Target, DUF3127 domain-containing protein: MEVKGKLVKMLKLETGVSKSGKEWKKQTVVVDNGEEFNNLIAISAFGEDKIKDLNKLQEGMTVSILCNVYSREYKGKYYHNIDGYWFTQKAENEDFVTSDSNENDLPF

Starting minibinder: YRREFYEIMMLAEILPEMDREDLRDFLDETERVLRRLRREARRRPGDSDLDEMIAFAEWIRDRIEEMLAQ

Computed backbone of the complex, before any changes:
């Protein structure tokens, strides 16, 4: 699933350390997809490698983020995860080239 | 194992809202996920993604155990 739009906010890095001393990292960004309502999409990146790639982006950029989207029911409510795994800046439309599905691979 | 990992991540934010029965159920699930992640990490040594998933699952377990000890 692709989320396109303007990166409007980079939230604070979340970290934790288990009792065994292992560290995890997670960072969330907010993208404005340009819709009239409910236009803000929060996308999480889990793990150092994904966060490094995410930090190539800056607030104000037009971006394209490939996401895995999951939901889980818990006691009659649904909880969601939008997990970003591929992060691309769209500077000018010619800088992000996708000719058609047969000629180019999209970024990994 | 990735699906199960993301399933526990989705509920980590509501830990403070869980009662003791829910905490025990979630602890059991978290420990099952942790065992699966550790099994997979033994098959793929040095996978940093798995190592961080293990760290998060351990962190959730630690939080639940602290809450149940109160």
């Amino acid at each position: 699933m692709e989320v396109k739009g303007k990166l409007v906010k980079m939230l604070k890095l979340e970290t934790g350390v288990s009792k065994s001393g292992k560290e995890w990292k997670k960072q969330t960004v907010v993208v404005d997809n340009g819709e009239e309502f409910n236009n803000l999409i929060a996308i999480s990146a889990f793990g150092e490698d994904k966060i490094k790639d995410l930090n190539k982006l800056q607030e104000g950029m037009t971006v394209s983020i490939l996401c895995n989207v999951y939901s889980r029911e818990y006691k009659g409510k649904y909880y969601h995860n939008i997990d970003g795994y591929w992060f691309t800046q769209k500077a000018e439309n010619e800088d992000f080239v996708t000719s058609d599905s047969n000629e180019n691979d999209l970024p990994f | 194992y990735r699906r199960e990992f993301y399933e526990i991540m989705m509920l980590a934010e509501i830990l403070p809202e869980m009662d003791r029965e829910d905490l025990r159920d979630f602890l059991d699930e978290t420990e099952r996920v942790l065992r699966r992640l550790r099994r997979e990490a033994r098959r793929r040594p040095g996978d940093s993604d798995l190592d961080e998933m293990i760290a998060f699952a351990e962190w959730i377990r630690d939080r639940i155990e602290e809450m149940l000890a109160q």

All structures and binding effects described here are predicted by computation, and none has been measured experimentally.

Q: What does E52->L/E66->L do to the starting binder?

A: It is predicted to weaken binding. In helix 3, leucine 52 still rests against target F46 and G47 but cannot make the glutamate's hydrogen bonds to the backbone of target K25 and E48. That loss is the likelier cause, since binder E66 only grazes the target.

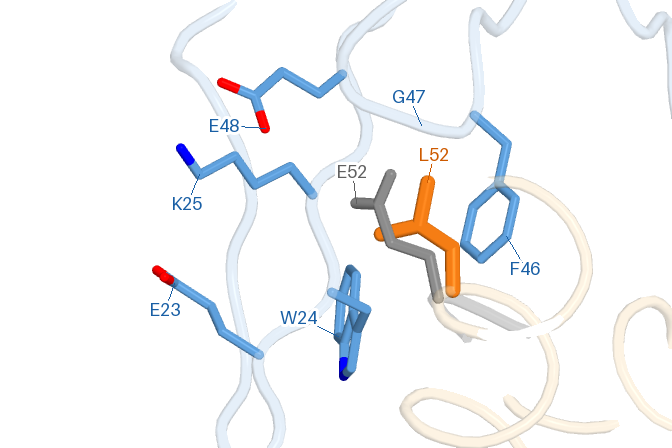
E52->L near target K25, F46 and E48, with the old side chain gray, the new one orange and target residues blue. In every panel, a dashed line is a polar contact in that particular model; a bond that most other predictions lack is treated as absent in the text.

Q: How does I14->V/W59->L compare with the starting design?

A: Predicted affinity decreases sharply. Valine 14 in helix 1 still meets target Y74 and Y79, and leucine 59 in helix 3 still meets target G16, V17 and W24. Nearby, however, binder E58 loses its salt bridge to target K22, and binder D62 its hydrogen bond to target K19. The smaller side chains may fit less snugly, though their effects cannot be separated.

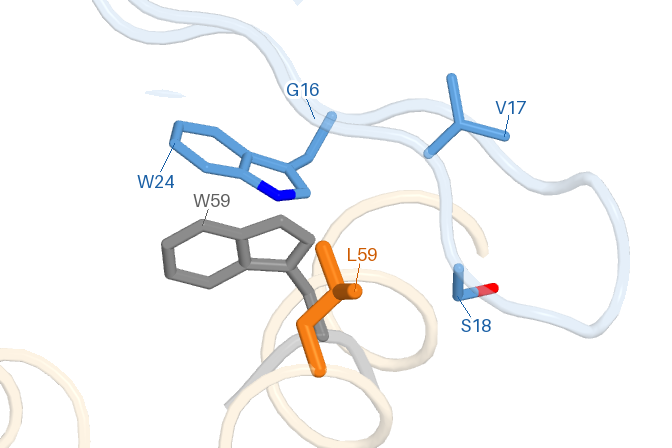
W59->L beside target G16, V17, S18 and W24.

Q: What about E52->Q alone?

A: This substitution is predicted to strengthen binding, and the variant becomes the best design so far. Glutamine keeps the contacts with target F46 and G47 and the hydrogen bond to the K25 backbone, while trading the E48 backbone for that of E23. Its amide can donate as well as accept hydrogen bonds, which may suit this target strand.

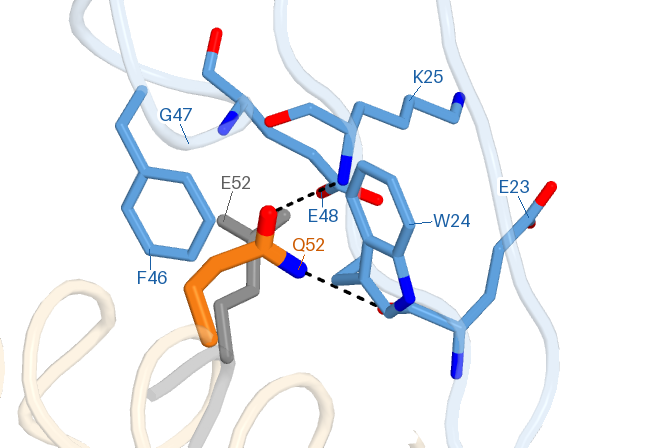
E52->Q among target E23, K25, F46 and E48.

Q: With Q52 in place, what follows from D22->Q/E29->K/F56->W?

A: Computed binding goes down steeply. In helix 2, glutamine 22 keeps a hydrogen bond to target Y74 but loses the salt bridge to target K75, and lysine 29 turns a salt bridge with target R72 into a meeting of positive charges. Tryptophan 56 touches target W24 and F46, as phenylalanine does. The charge changes are a plausible cause, but neither is tested alone.

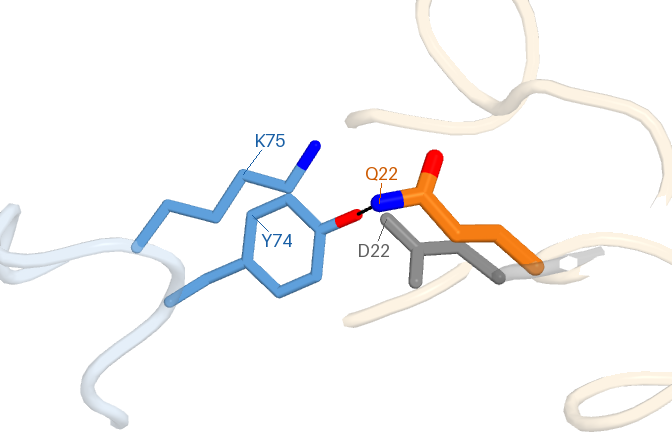
D22->Q next to target Y74 and K75.

Q: What happens with Y6->N/L11->M in helix 1?

A: The pair is predicted to stabilize the complex and is carried forward. Asparagine 6 stays against target Y70 but gives up hydrogen bonds to target K50 and D83, and methionine 11 loses most of leucine's contact with target R72, Y74 and Y79. These losses do not explain the gain. It may come from adjustments nearby, including a new salt bridge between binder E7 and target R72.

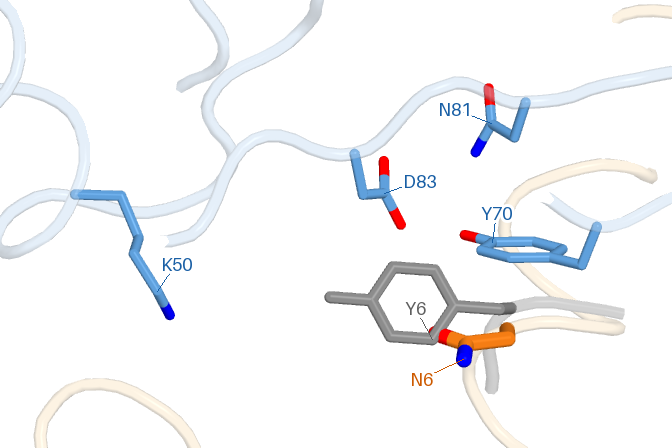
Y6->N with target K50, Y70, N81 and D83.

Q: How does that helix respond to I8->V/M10->I/I14->P?

A: Predicted affinity increases, making this the best design so far. Isoleucine 10 retains methionine's contacts with target Y70, S71, R72 and N81 and adds Y79 and H80. Proline 14 lies against target Y74 and Y79, valine 8 stays peripheral, and binder M11 now settles against target R72 and Y74. The branched side chain at 10 may fill its site better, but the credit belongs to the set.

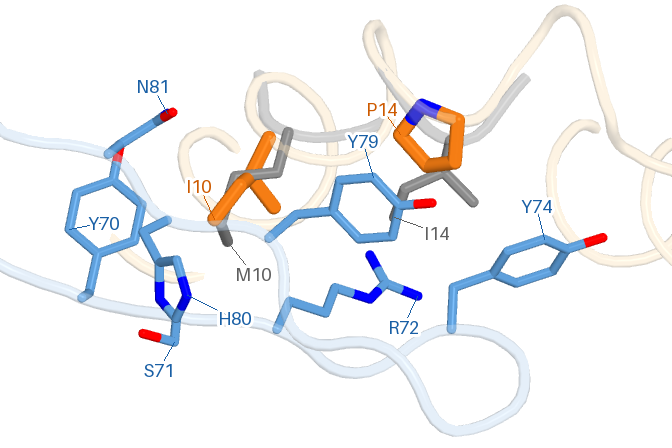
M10->I and I14->P against target Y70, R72, Y74, Y79 and H80.

Q: What is the effect of adding V8->T/E13->D/D62->G?

A: The variant is predicted to be deleterious. Binder positions 8 and 13 keep similar contacts, but glycine 62 loses the aspartate's hydrogen bond to the backbone of target K19 and may also loosen helix 3. A new salt bridge from binder E65 to that lysine apparently does not compensate.

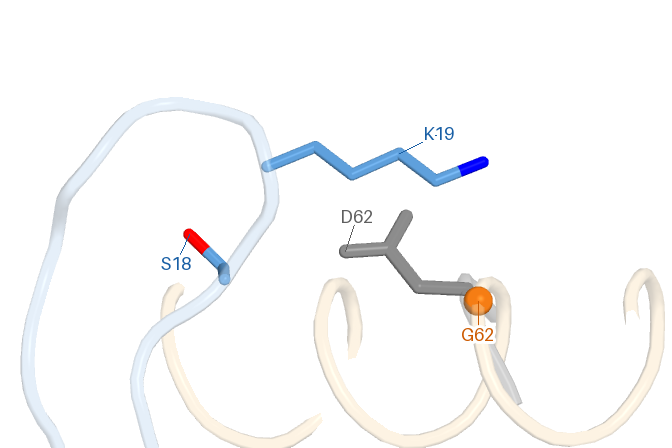
D62->G beside target S18 and K19.

Q: And W59->T/E66->D in helix 3?

A: Computed binding goes down, even though threonine 59 forms a hydrogen bond with target W24 and aspartate 66 a salt bridge with target K19. The tryptophan's broad ring is gone, along with its contact with target G16. Both variants that shrink W59 fare worse, suggesting that its bulk matters, although each carries another substitution.

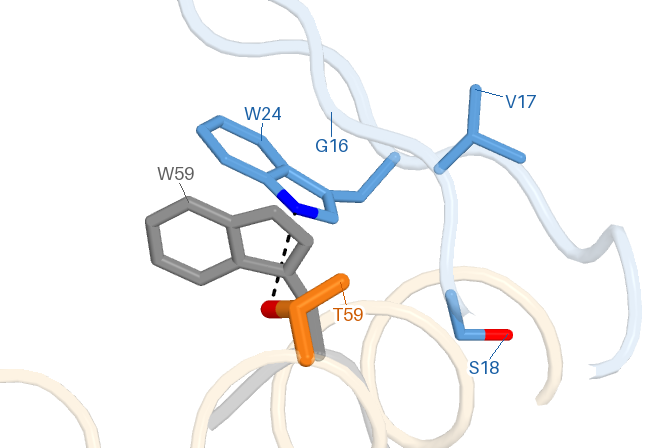
W59->T near target G16, V17, S18 and W24.

Q: What if two acidic side chains are shortened, with E7->D/E66->D?

A: The change is predicted to be neutral and is not kept. Aspartate 7 preserves the contact and backbone hydrogen bond with target R72. Aspartate 66 again pairs with target K19, so that salt bridge seems to add little.

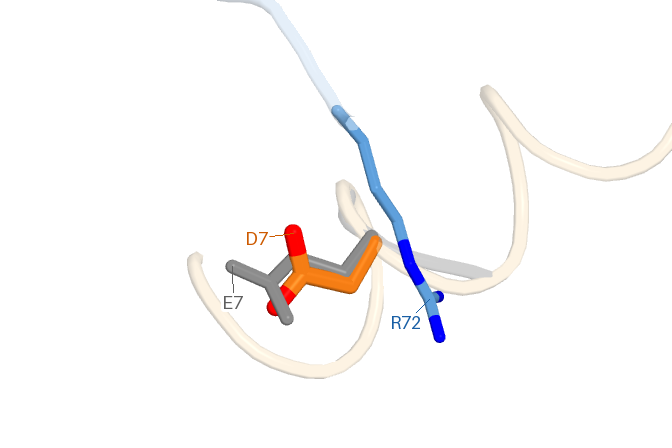
E7->D alongside target R72.

Q: How does S48->T fare?

A: Predicted affinity is essentially unchanged, and serine stays. In helix 3 it only brushes target E48 and D49, whereas threonine makes a hydrogen bond to target D49. At the interface edge, such a bond may merely replace one to water.

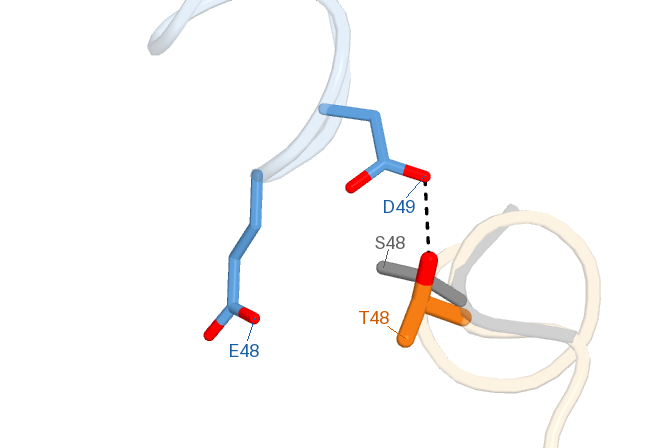
S48->T by target E48 and D49.

Q: What does the charge reversal E58->R do?

A: It is predicted to destabilize the complex. The helix 3 glutamate forms hydrogen bonds with target S18 and S20 and a salt bridge with target K22, while arginine simply leans on S20. This patch of hydroxyls and lysine appears to prefer an acidic partner.

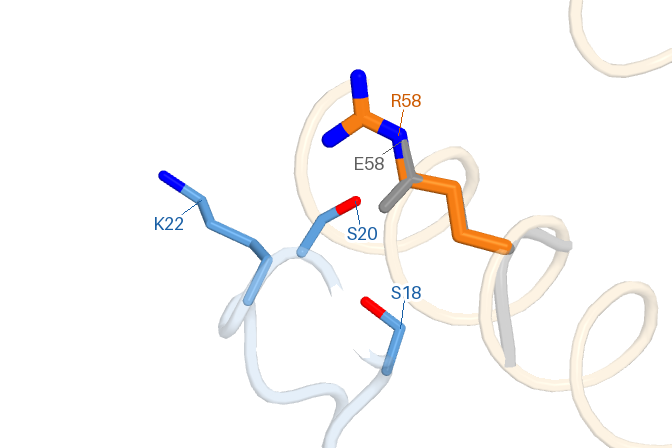
E58->R facing target S18, S20 and K22.

Q: What comes of E17->I in helix 1?

A: Computed binding holds about level, so the substitution is not adopted. Isoleucine sits against target Y74, which glutamate hardly reaches. Binder P14, M18 and D22 already contact that ring, perhaps leaving little to gain.

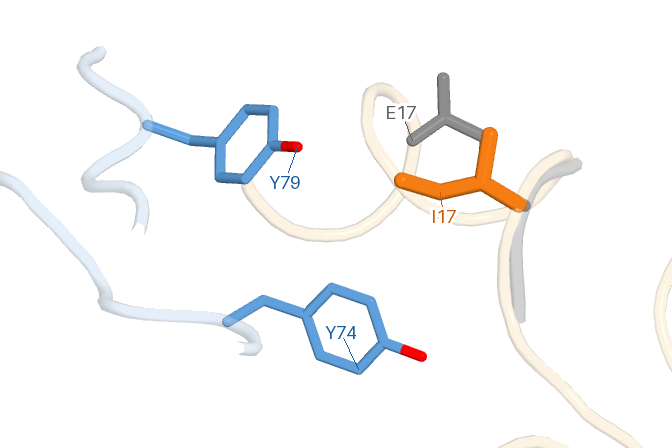
E17->I near target Y74 and Y79.

Q: How does the binder take F5->L/S48->L/D49->F?

A: This variant is predicted to weaken binding greatly. Binder position 5 loses its contact with target F46, and neither new leucine engages the target consistently. Phenylalanine 49 does reach F46, but forfeits the aspartate's salt bridge to target K50. Losing the ring at 5, the salt bridge or both could be responsible.

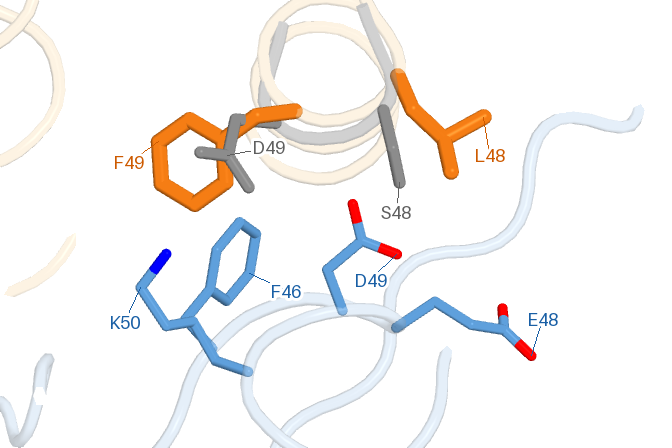
D49->F and S48->L with target F46, E48, D49 and K50.

Q: What about M18->I, in the loop after helix 1?

A: Predicted affinity decreases. Either side chain touches target Y74, but helix 1 changes partners: binder E7 lets go of target R72, while binder F5, N6 and M9 gain contacts with target D83, N68 and N81, respectively. A branched residue in this loop may nudge the helix into a less favorable position.

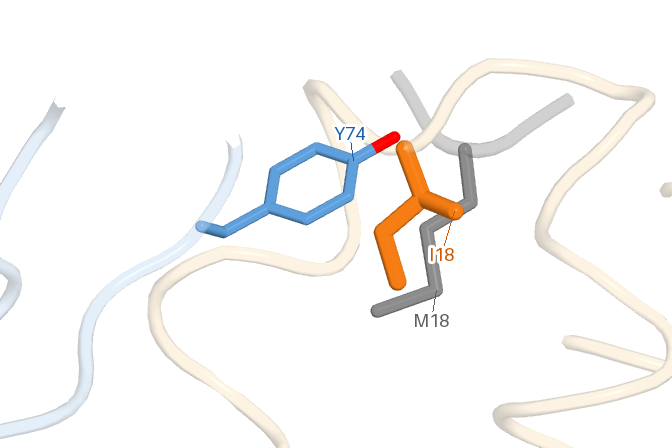
M18->I beside target Y74.

Q: What results from A55->D in helix 3?

A: It is predicted to be deleterious. Alanine nestles against target K22, E23 and W24. Aspartate loses the E23 contact, and binder E58 loses its hydrogen bond to target S18 and salt bridge to target K22. A larger, charged group here probably disturbs its neighbor's interactions.

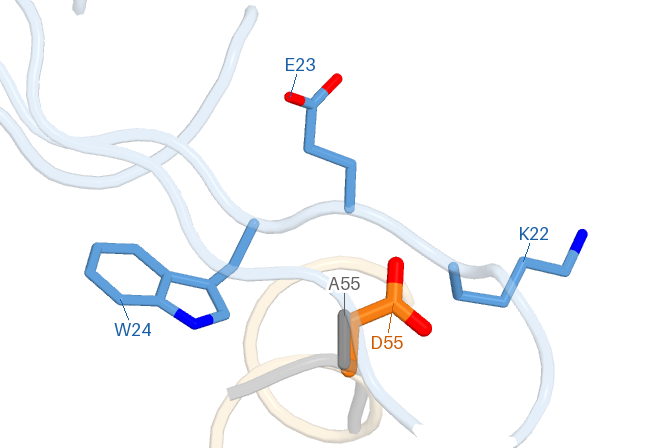
A55->D against target K22, E23 and W24.

Q: Where does P14->M/Q52->D leave the design?

A: Computed binding stays about the same, and the pair is not retained. Methionine 14 adds target R72 to proline's contacts, while binder M11 withdraws from target R72 and Y74. Aspartate 52 bonds to the backbone of target E48 instead of E23 and K25. Gains and losses may cancel, or both substitutions may be tolerated.

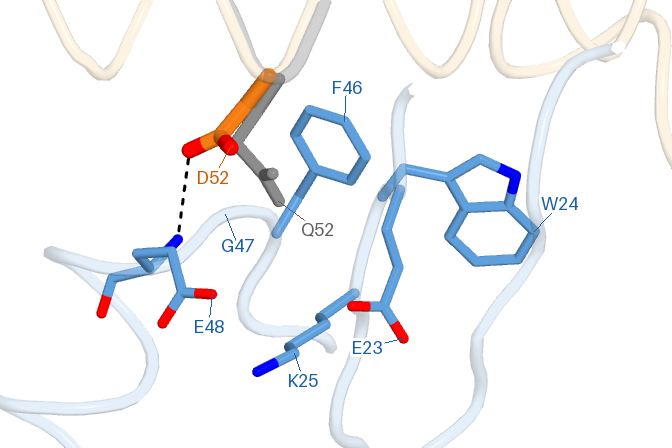
Q52->D among target E23, K25, F46 and E48.

Q: What does E7->L/I10->K do in helix 1?

A: It is predicted to destabilize the complex severely. Leucine 7 keeps the backbone hydrogen bond with target R72, but lysine 10 only skims the surface that isoleucine covers, from target Y70 to R72 and Y79 to N81. Lost packing and the cost of burying a charge at 10 are likely reasons, though position 7 may contribute.

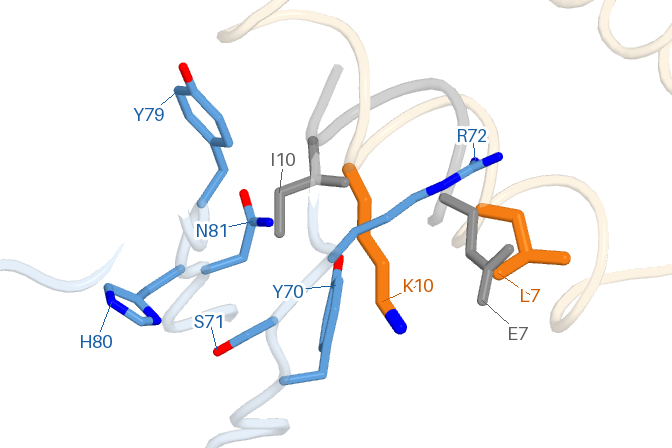
I10->K and E7->L near target Y70, R72, Y79 and N81.

Q: And E13->L?

A: This helix 1 substitution is predicted to be neutral and is left out. Leucine meets target Y79 just as glutamate does, suggesting that the contact does not depend on charge.

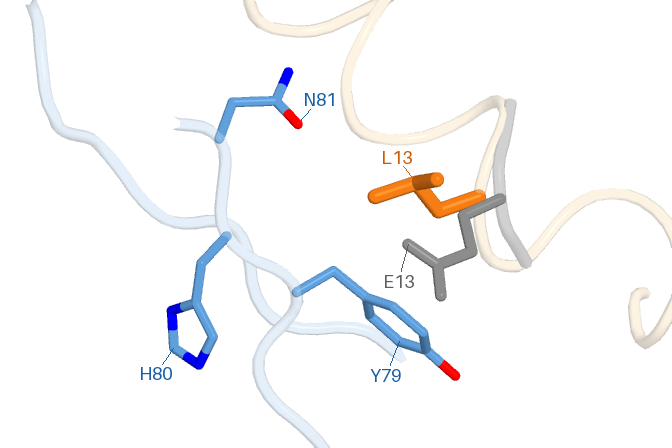
E13->L next to target Y79, H80 and N81.

Q: Which design is best overall?

A: It carries Y6->N/I8->V/M10->I/L11->M/I14->P/E52->Q. Its predicted binding is far stronger than the starting design's, and its interface is modelled with confidence.

Its sequence is: YRREFNEVMIMAEPLPEMDREDLRDFLDETERVLRRLRREARRRPGDSDLDQMIAFAEWIRDRIEEMLAQ

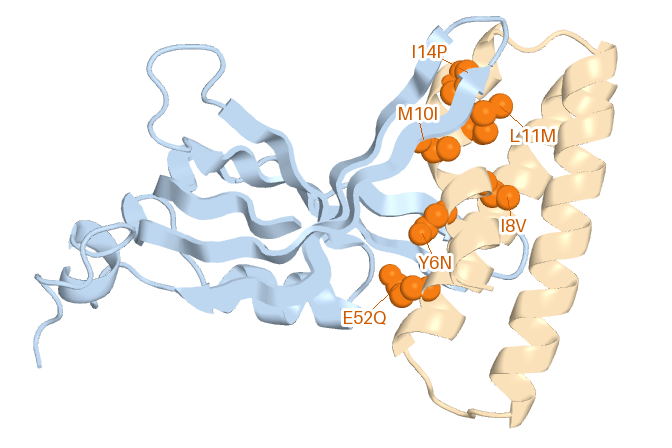
The whole final complex, with the target pale blue, the binder pale orange and side chains that differ from the start as orange spheres.

Q: What does this target want from a binder?

A: The predictions favor nonpolar packing on two target surfaces. Against the strands bearing Y70, R72, Y74 and Y79, they favor isoleucine at binder position 10, supported by M11, proline or possibly methionine at 14, and methionine at 18. Around target W24 and F46, they favor aromatic rings at binder positions 5, 56 and 59 and a small alanine at 55, though the rings are never tested singly.

Among polar contacts, they favor a side chain at 52 that hydrogen-bonds to the target backbone, with glutamine the best supported. They also favor acids at binder positions 22, 29, 49, 58 and 62, facing target K75, R72, K50, K22 and K19, respectively, with the clearest evidence at 58.

They argue against lysine at 10, positive charge at 29 or 58, aspartate at 55, isoleucine at 18, glycine at 62 and smaller side chains at 5 or 59. Extra contacts from binder positions 17, 48 and 66 bring no evident predicted benefit.